# Mutating a helical minibinder against a bacterial DUF4440 protein

The starting design was a 78-residue minibinder that laid helices 2 and 3 across the strands of a bacterial DUF4440 domain-containing protein. All structures and effects on binding described here are a model's predictions, plausible but never measured.

Target: MRFLGLIAFLFCFNVNAGELSAPQIAVEKYFEYFNNKDKNALDAALDKPFIFNISGKVTRWENYHDAVDFDGLEKSGWSYSRILKNELIYADEITAMVDVTFSRFNISNEPILKSEVVYFLVQRNGVWKIKSGFINGNVSLGR

Starting design: MLPAYYENLAEPPEELQDIFDLGVEMMERYVARGGSIKENPAIRFVIAYLEGWDDFFERNGIFREIVERFRALREQLQ

The predicted pose of the binder on its target:
Amino acid sequence: MRFLGLIAFLFCFNVNAGELSAPQIAVEKYFEYFNNKDKNALDAALDKPFIFNISGKVTRWENYHDAVDFDGLEKSGWSYSRILKNELIYADEITAMVDVTFSRFNISNEPILKSEVVYFLVQRNGVWKIKSGFINGNVSLGR
Amino acid sequence: MLPAYYENLAEPPEELQDIFDLGVEMMERYVARGGSIKENPAIRFVIAYLEGWDDFFERNGIFREIVERFRALREQLQ
């Protein structure tokens, strides 16, 4: 076969409606690391110092190991989180804002929390990192 | 909206200053690229969290330039 049919077949396998931007992927990976309780991957996913505003309480950290207590979260009923909405608000070459809605679930797969967060991200040497978040609701890091 | 426990502090904590500075910068970048503060609920959500912080910083004599920039952004909600 010497013509366009083969080319069209190759392009068809590359069609992916709704592909996420790199900042949105960084947020998806942050939630994946959180679900796996991977503190080292979480720490690498953040730009230091990172700053969260959780319902008006602002905390600044130099490392993620100080920010989260997964045992405390699990004792309060958390088992995993799921992103319900992931929308790019804005991006330039070095900064981005991502609007996320997520839910937390218990071991019985029942929703226990629904929240909205606007993440601010920065790019460092080709890697997108979360710098800040404005988080609505009673969202705990287990502390 | 500035939580009440901040109102009793002698001066603004560094983390409030840092996130306010970042928040204003990010809003300005968004607007410079044609973003509408009035029409984006996620942007209004961020601005609502920063509400009242400008008065807190101003009475402490800090961040005057950034406070003025925040107030200019907020006028676009009018």

On helix 2, binder I19 sat against target I51, N53, V58 and F134, while M26 and Y30 covered the area around target M97. Binder E14 and D18 formed salt bridges with target R60, and R29 with target D92. On helix 3, binder F45, V46, Y49 and L50 gathered around target F134. Each step mutated the best design so far and was compared with it.

## Step 1: E14R + E15N + M26V + Y30L

This variant ranked far worse, and the model could not place it reliably. E14R put a positive charge where target R60 had paired with an acid, and E15N altered a contact with target V58. The smaller V26 and L30 may have left the surface around target M97 uncovered.

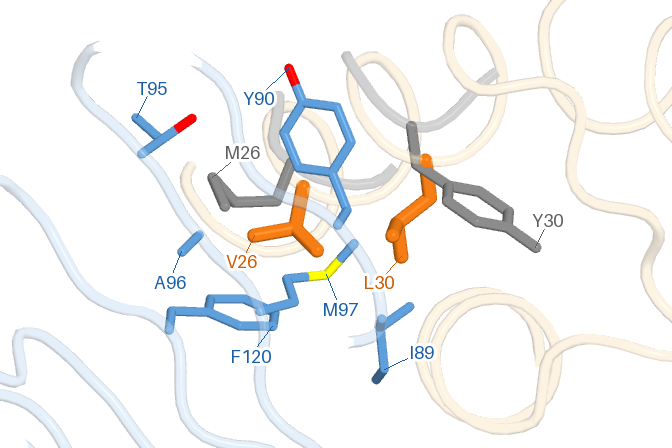
M26V and Y30L laid onto the earlier pose near target I89, M97 and F120, with old side chains gray, new ones orange and target residues blue. Here and below, any dashes link polar atoms that lie close in one sampled model; the text counts only contacts that most of the models share.

## Step 2: P3E + L22K + R33K + F45Y

The calculation strongly disfavored these mutations. Binder E3 left target G56, K22 only grazed target F120, and K33 had little hold on target Y90. Y45 added hydrogen bonds to the target backbone, but these evidently did not offset the losses, which included charging a hydrophobic position.

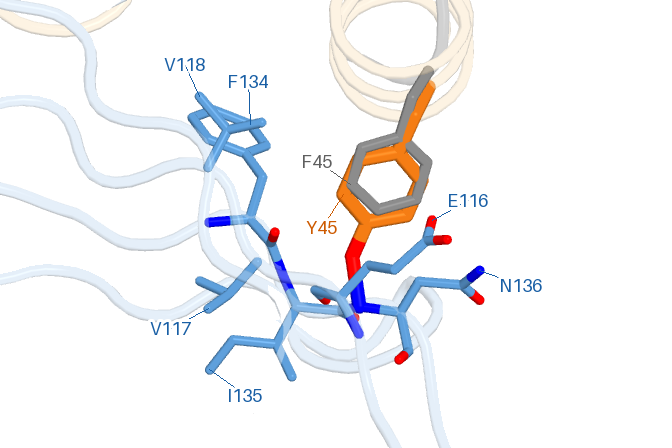
F45Y beside target E116, V118, F134 and N136.

## Step 3: L16F + R29K + I43R + V46T

The design fell far behind in the prediction, and its pose shifted. Binder R43 lost target I89 and M97, and T46 lost target V118 and F134, suggesting that these greasy surfaces suit polar groups poorly. F16 moved from target V58 to R60, while K29 kept the salt bridge to target D92.

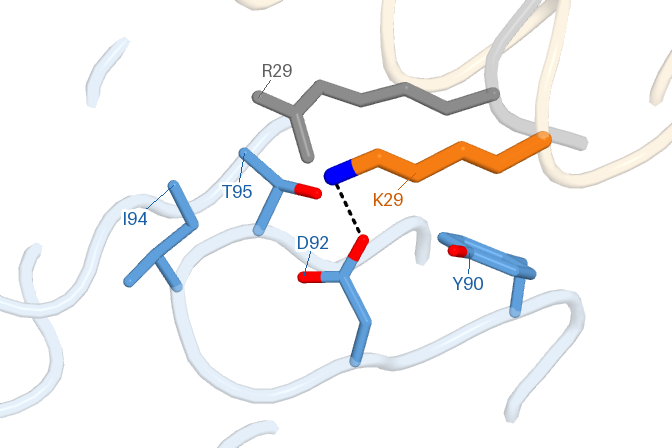
R29K near target Y90, D92 and T95.

## Step 4: V46A + L50Y

This pair underperformed badly in silico. Binder Y50 kept target F134 and reached F120, but A46 lost target V118 and F134. Alanine was probably too short to fill the space valine had occupied.

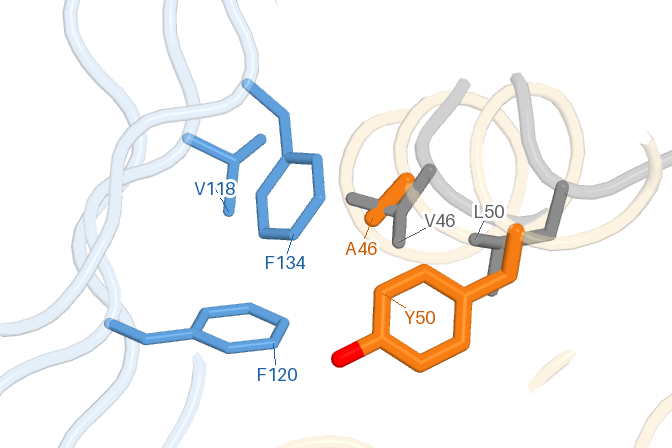
V46A and L50Y against target V118, F120 and F134.

## Step 5: E14Q + E15G + L22Q + Y49F

These mutations were expected to reduce affinity sharply. Binder Q14 gave up the salt bridge to target R60, and G15 made only faint contact. F49 stayed in place but lacked the hydroxyl for bonding to the backbone of target I135. Q22 gained a hydrogen bond to target S132, apparently too little in return.

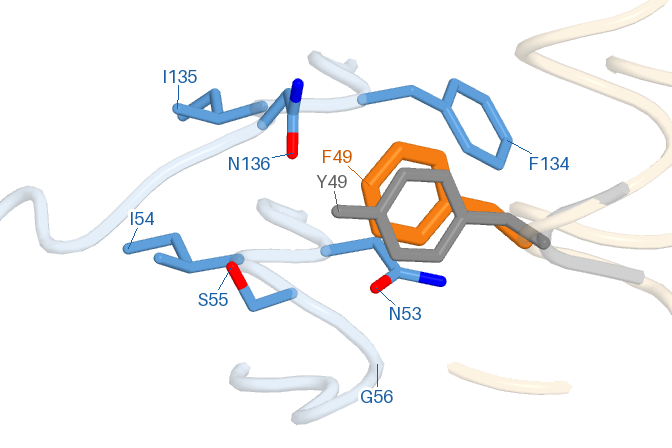
Y49F among target N53, G56, F134 and I135.

## Step 6: E15Y + R29L

The variant ranked far worse, with no dependable binding arrangement. Leucine could not replace binder R29's charge pairing with target D92, and tyrosine may have been too bulky beside target V58.

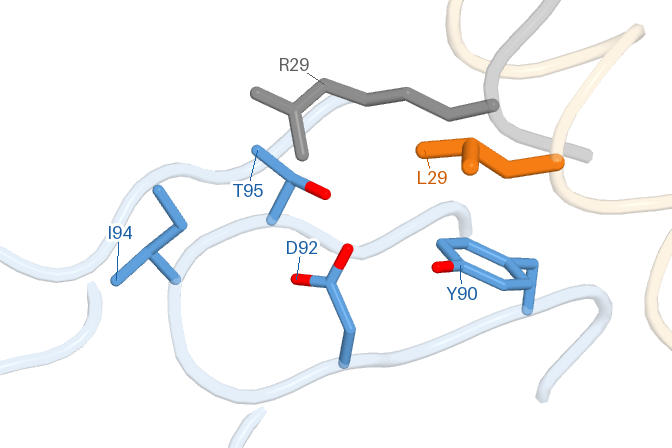
R29L near target Y90, D92 and T95.

## Step 7: P3R + E15T

This pair came out behind in the prediction. Binder P3 and E15 had touched target G56 and V58, respectively, but neither replacement held a contact. The salt bridges from binder E14 and D18 to target R60 also disappeared, possibly loosening that end of the interface.

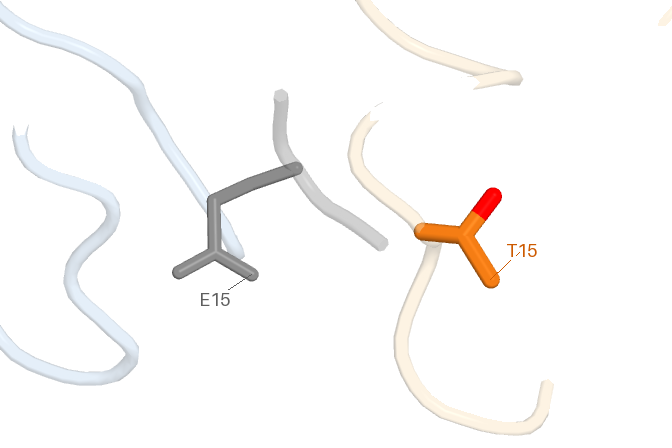
E15T with the old binder laid onto the new pose, no target residue being close enough to draw.

## Step 8: I19L + R29K

The ranking was essentially unchanged, and the starting design remained the best so far. Binder L19 met the same target residues as isoleucine, and K29 retained target D92 while hydrogen bonding to T95. Preserving the chemistry seemed sufficient, making R29K an unlikely main cause of the decline in step 3.

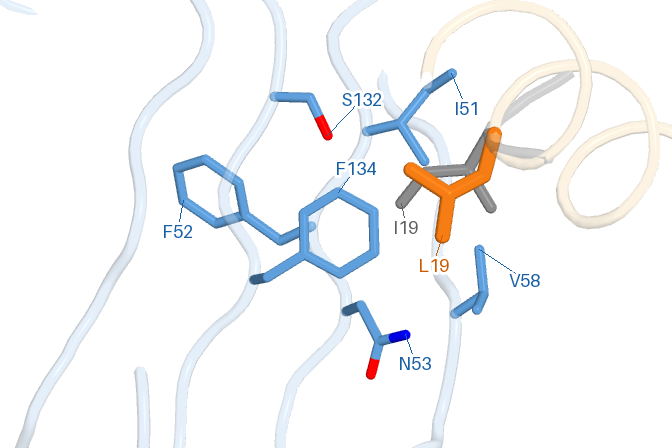
I19L beside target I51, N53, V58 and F134.

## Step 9: M26A + A42L

The calculation heavily disfavored this pair and left its placement uncertain. M26A removed the long side chain spanning target T95, A96, M97 and F120. A42L may also have crowded the spot where alanine had fitted against target I89 and D99.

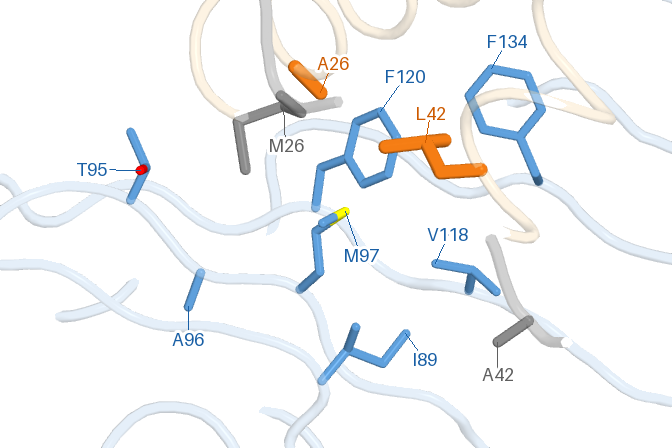
M26A and A42L laid onto the earlier pose near target I89, M97 and F120.

## Step 10: Y30I + A42T

This variant greatly underperformed in silico and could not be docked with confidence. Y30I removed the ring lying against target I89, Y90 and M97. Threonine, like leucine before it, may have been too large at binder position 42.

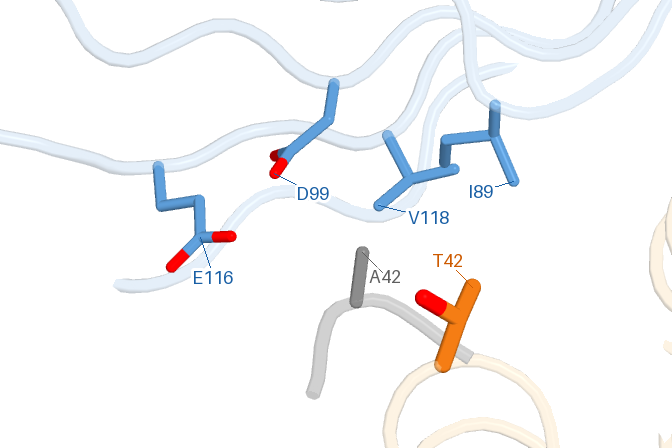
A42T laid onto the earlier pose near target I89, D99 and V118.

## Step 11: R33H + W53Y

This pair ranked better and became the best design so far. Binder H33 met target D92 where arginine had met Y90, and Y53 only brushed target N53 and V58, the latter previously contacted by tryptophan. Binder L22 and M26 extended to target K131 and Y90, respectively, while M27 disengaged. These changes did not clearly explain the gain.

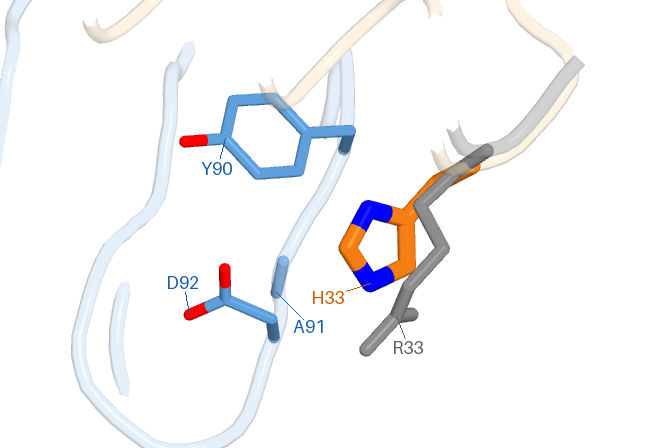
R33H near target Y90, A91 and D92.

## Step 12: M26R + F45A

A large loss of affinity was predicted, and no reliable pose emerged. M26R brought a charge to the hydrophobic surface of target M97 and F120, while F45A removed the ring covering target V118, F134 and N136. Either could have been responsible.

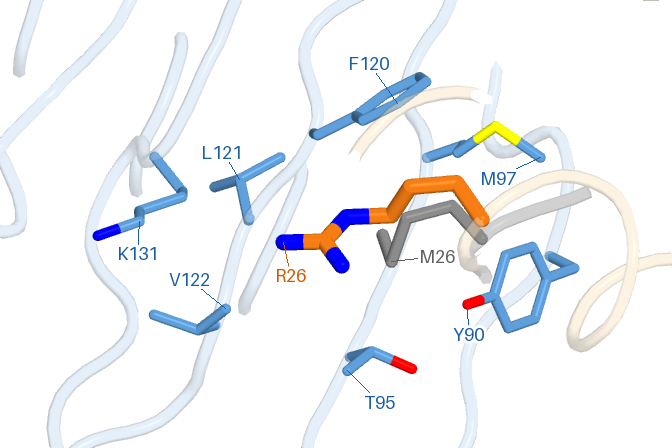
M26R laid onto the earlier pose near target Y90, M97 and F120.

## Step 13: Y6E + D18E + I19T + F45L

The design came out far behind in the prediction. Binder E6 lost the hydrogen bond to the backbone of target V58, and E18 lost target I51 and R60. T19 retained only target I51, and L45 only N136. Both thus withdrew from target F134, plausibly weakening the hydrophobic core of the interface.

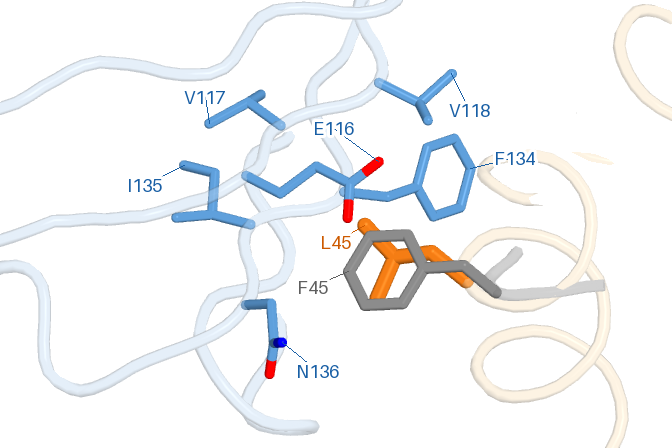
F45L beside target V118, F134 and N136.

## Step 14: L16K + L22F

This pair underperformed in silico. Binder F22 added target T95 and V122 to leucine's contacts, but K16 scarcely reached target V58, and binder P3 and Y6 lost their contacts nearby. The losses along that edge may have outweighed the ring's wider reach.

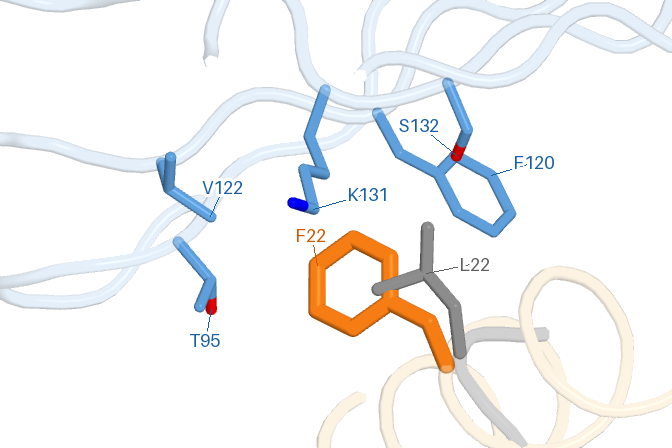
L22F among target T95, F120, V122 and K131.

## Step 15: L2I + E15D + H33R + P41R

The calculation favored this set, which became the best design so far. Where proline had made no lasting contact, binder R41 formed salt bridges with target D99 and E116. D15 moved from target V58 to I51 and paired with R60, which binder E14 released. I2 newly touched target V58, and the restored R33 met target Y90 and the backbone of A91. Better charge pairing was a plausible cause, although no mutation was tested alone.

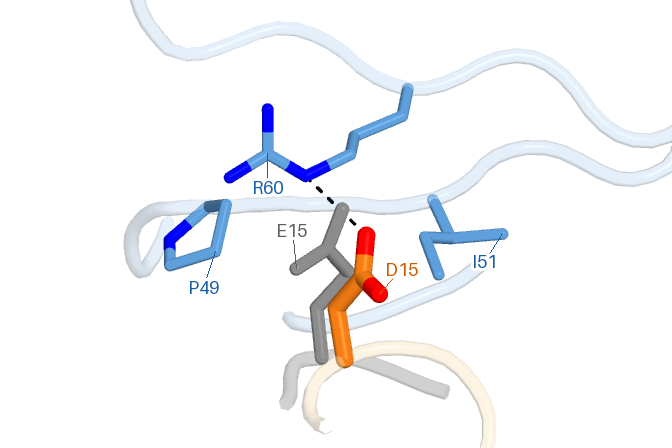
E15D near target P49, I51 and R60, with the old binder laid onto the new pose.

## Step 16: R41L + V46M + L50I + Y53I

This variant ranked far worse. Binder L41 forfeited the salt bridges to target D99 and E116, I50 lost target F134, and I53 lost the hydrogen bond that Y53 had by then formed with target N53. M46 preserved valine's contacts, so the other mutations seemed likelier causes.

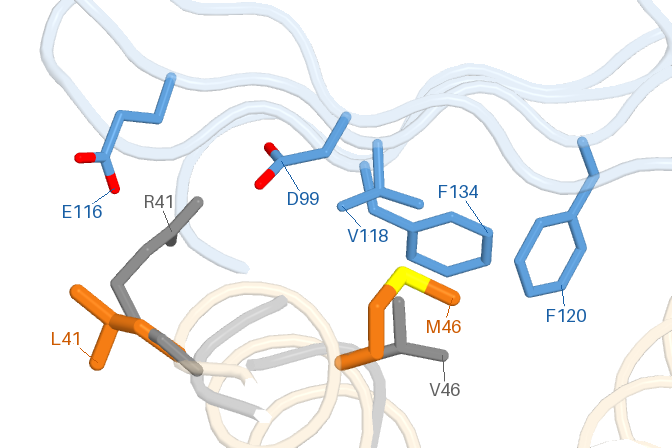
V46M and R41L near target D99, E116, V118, F120 and F134.

## The resulting design

The best design overall came from step 15 and carried L2I + E15D + P41R + W53Y, position 33 having returned to arginine. It ranked far better than the start, and its interface was predicted with confidence.

Final design: MIPAYYENLAEPPEDLQDIFDLGVEMMERYVARGGSIKENRAIRFVIAYLEGYDDFFERNGIFREIVERFRALREQLQ

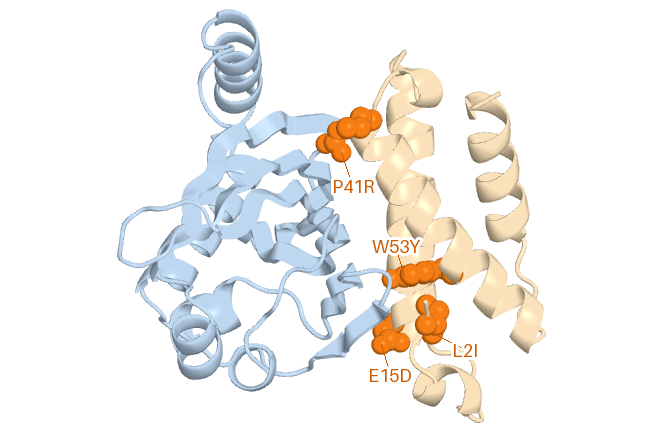
The final complex, with the target pale blue, the binder pale orange and side chains differing from the start as orange spheres.

## What this target wants

The predictions favored a hydrophobic center bordered by matched charges, although mutations came in groups and individual preferences remain inferences. Binder I19 (leucine seemed tolerated), L22, M26, F45, V46 and L50 covered the surface around target M97, V118, F120 and F134, while Y30, I43 and a small A42 met target I89. Tyrosines at binder positions 49 and 53 combined ring contacts with hydrogen bonds near target N53.

At the rim, the calculation favored an acid facing target R60, as at binder D15, a basic residue at position 29 for target D92, and arginine at 41 for target D99 and E116. It disfavored variants that shrank the central side chains, made them polar or charged, enlarged position 42, or removed these salt bridges without replacement.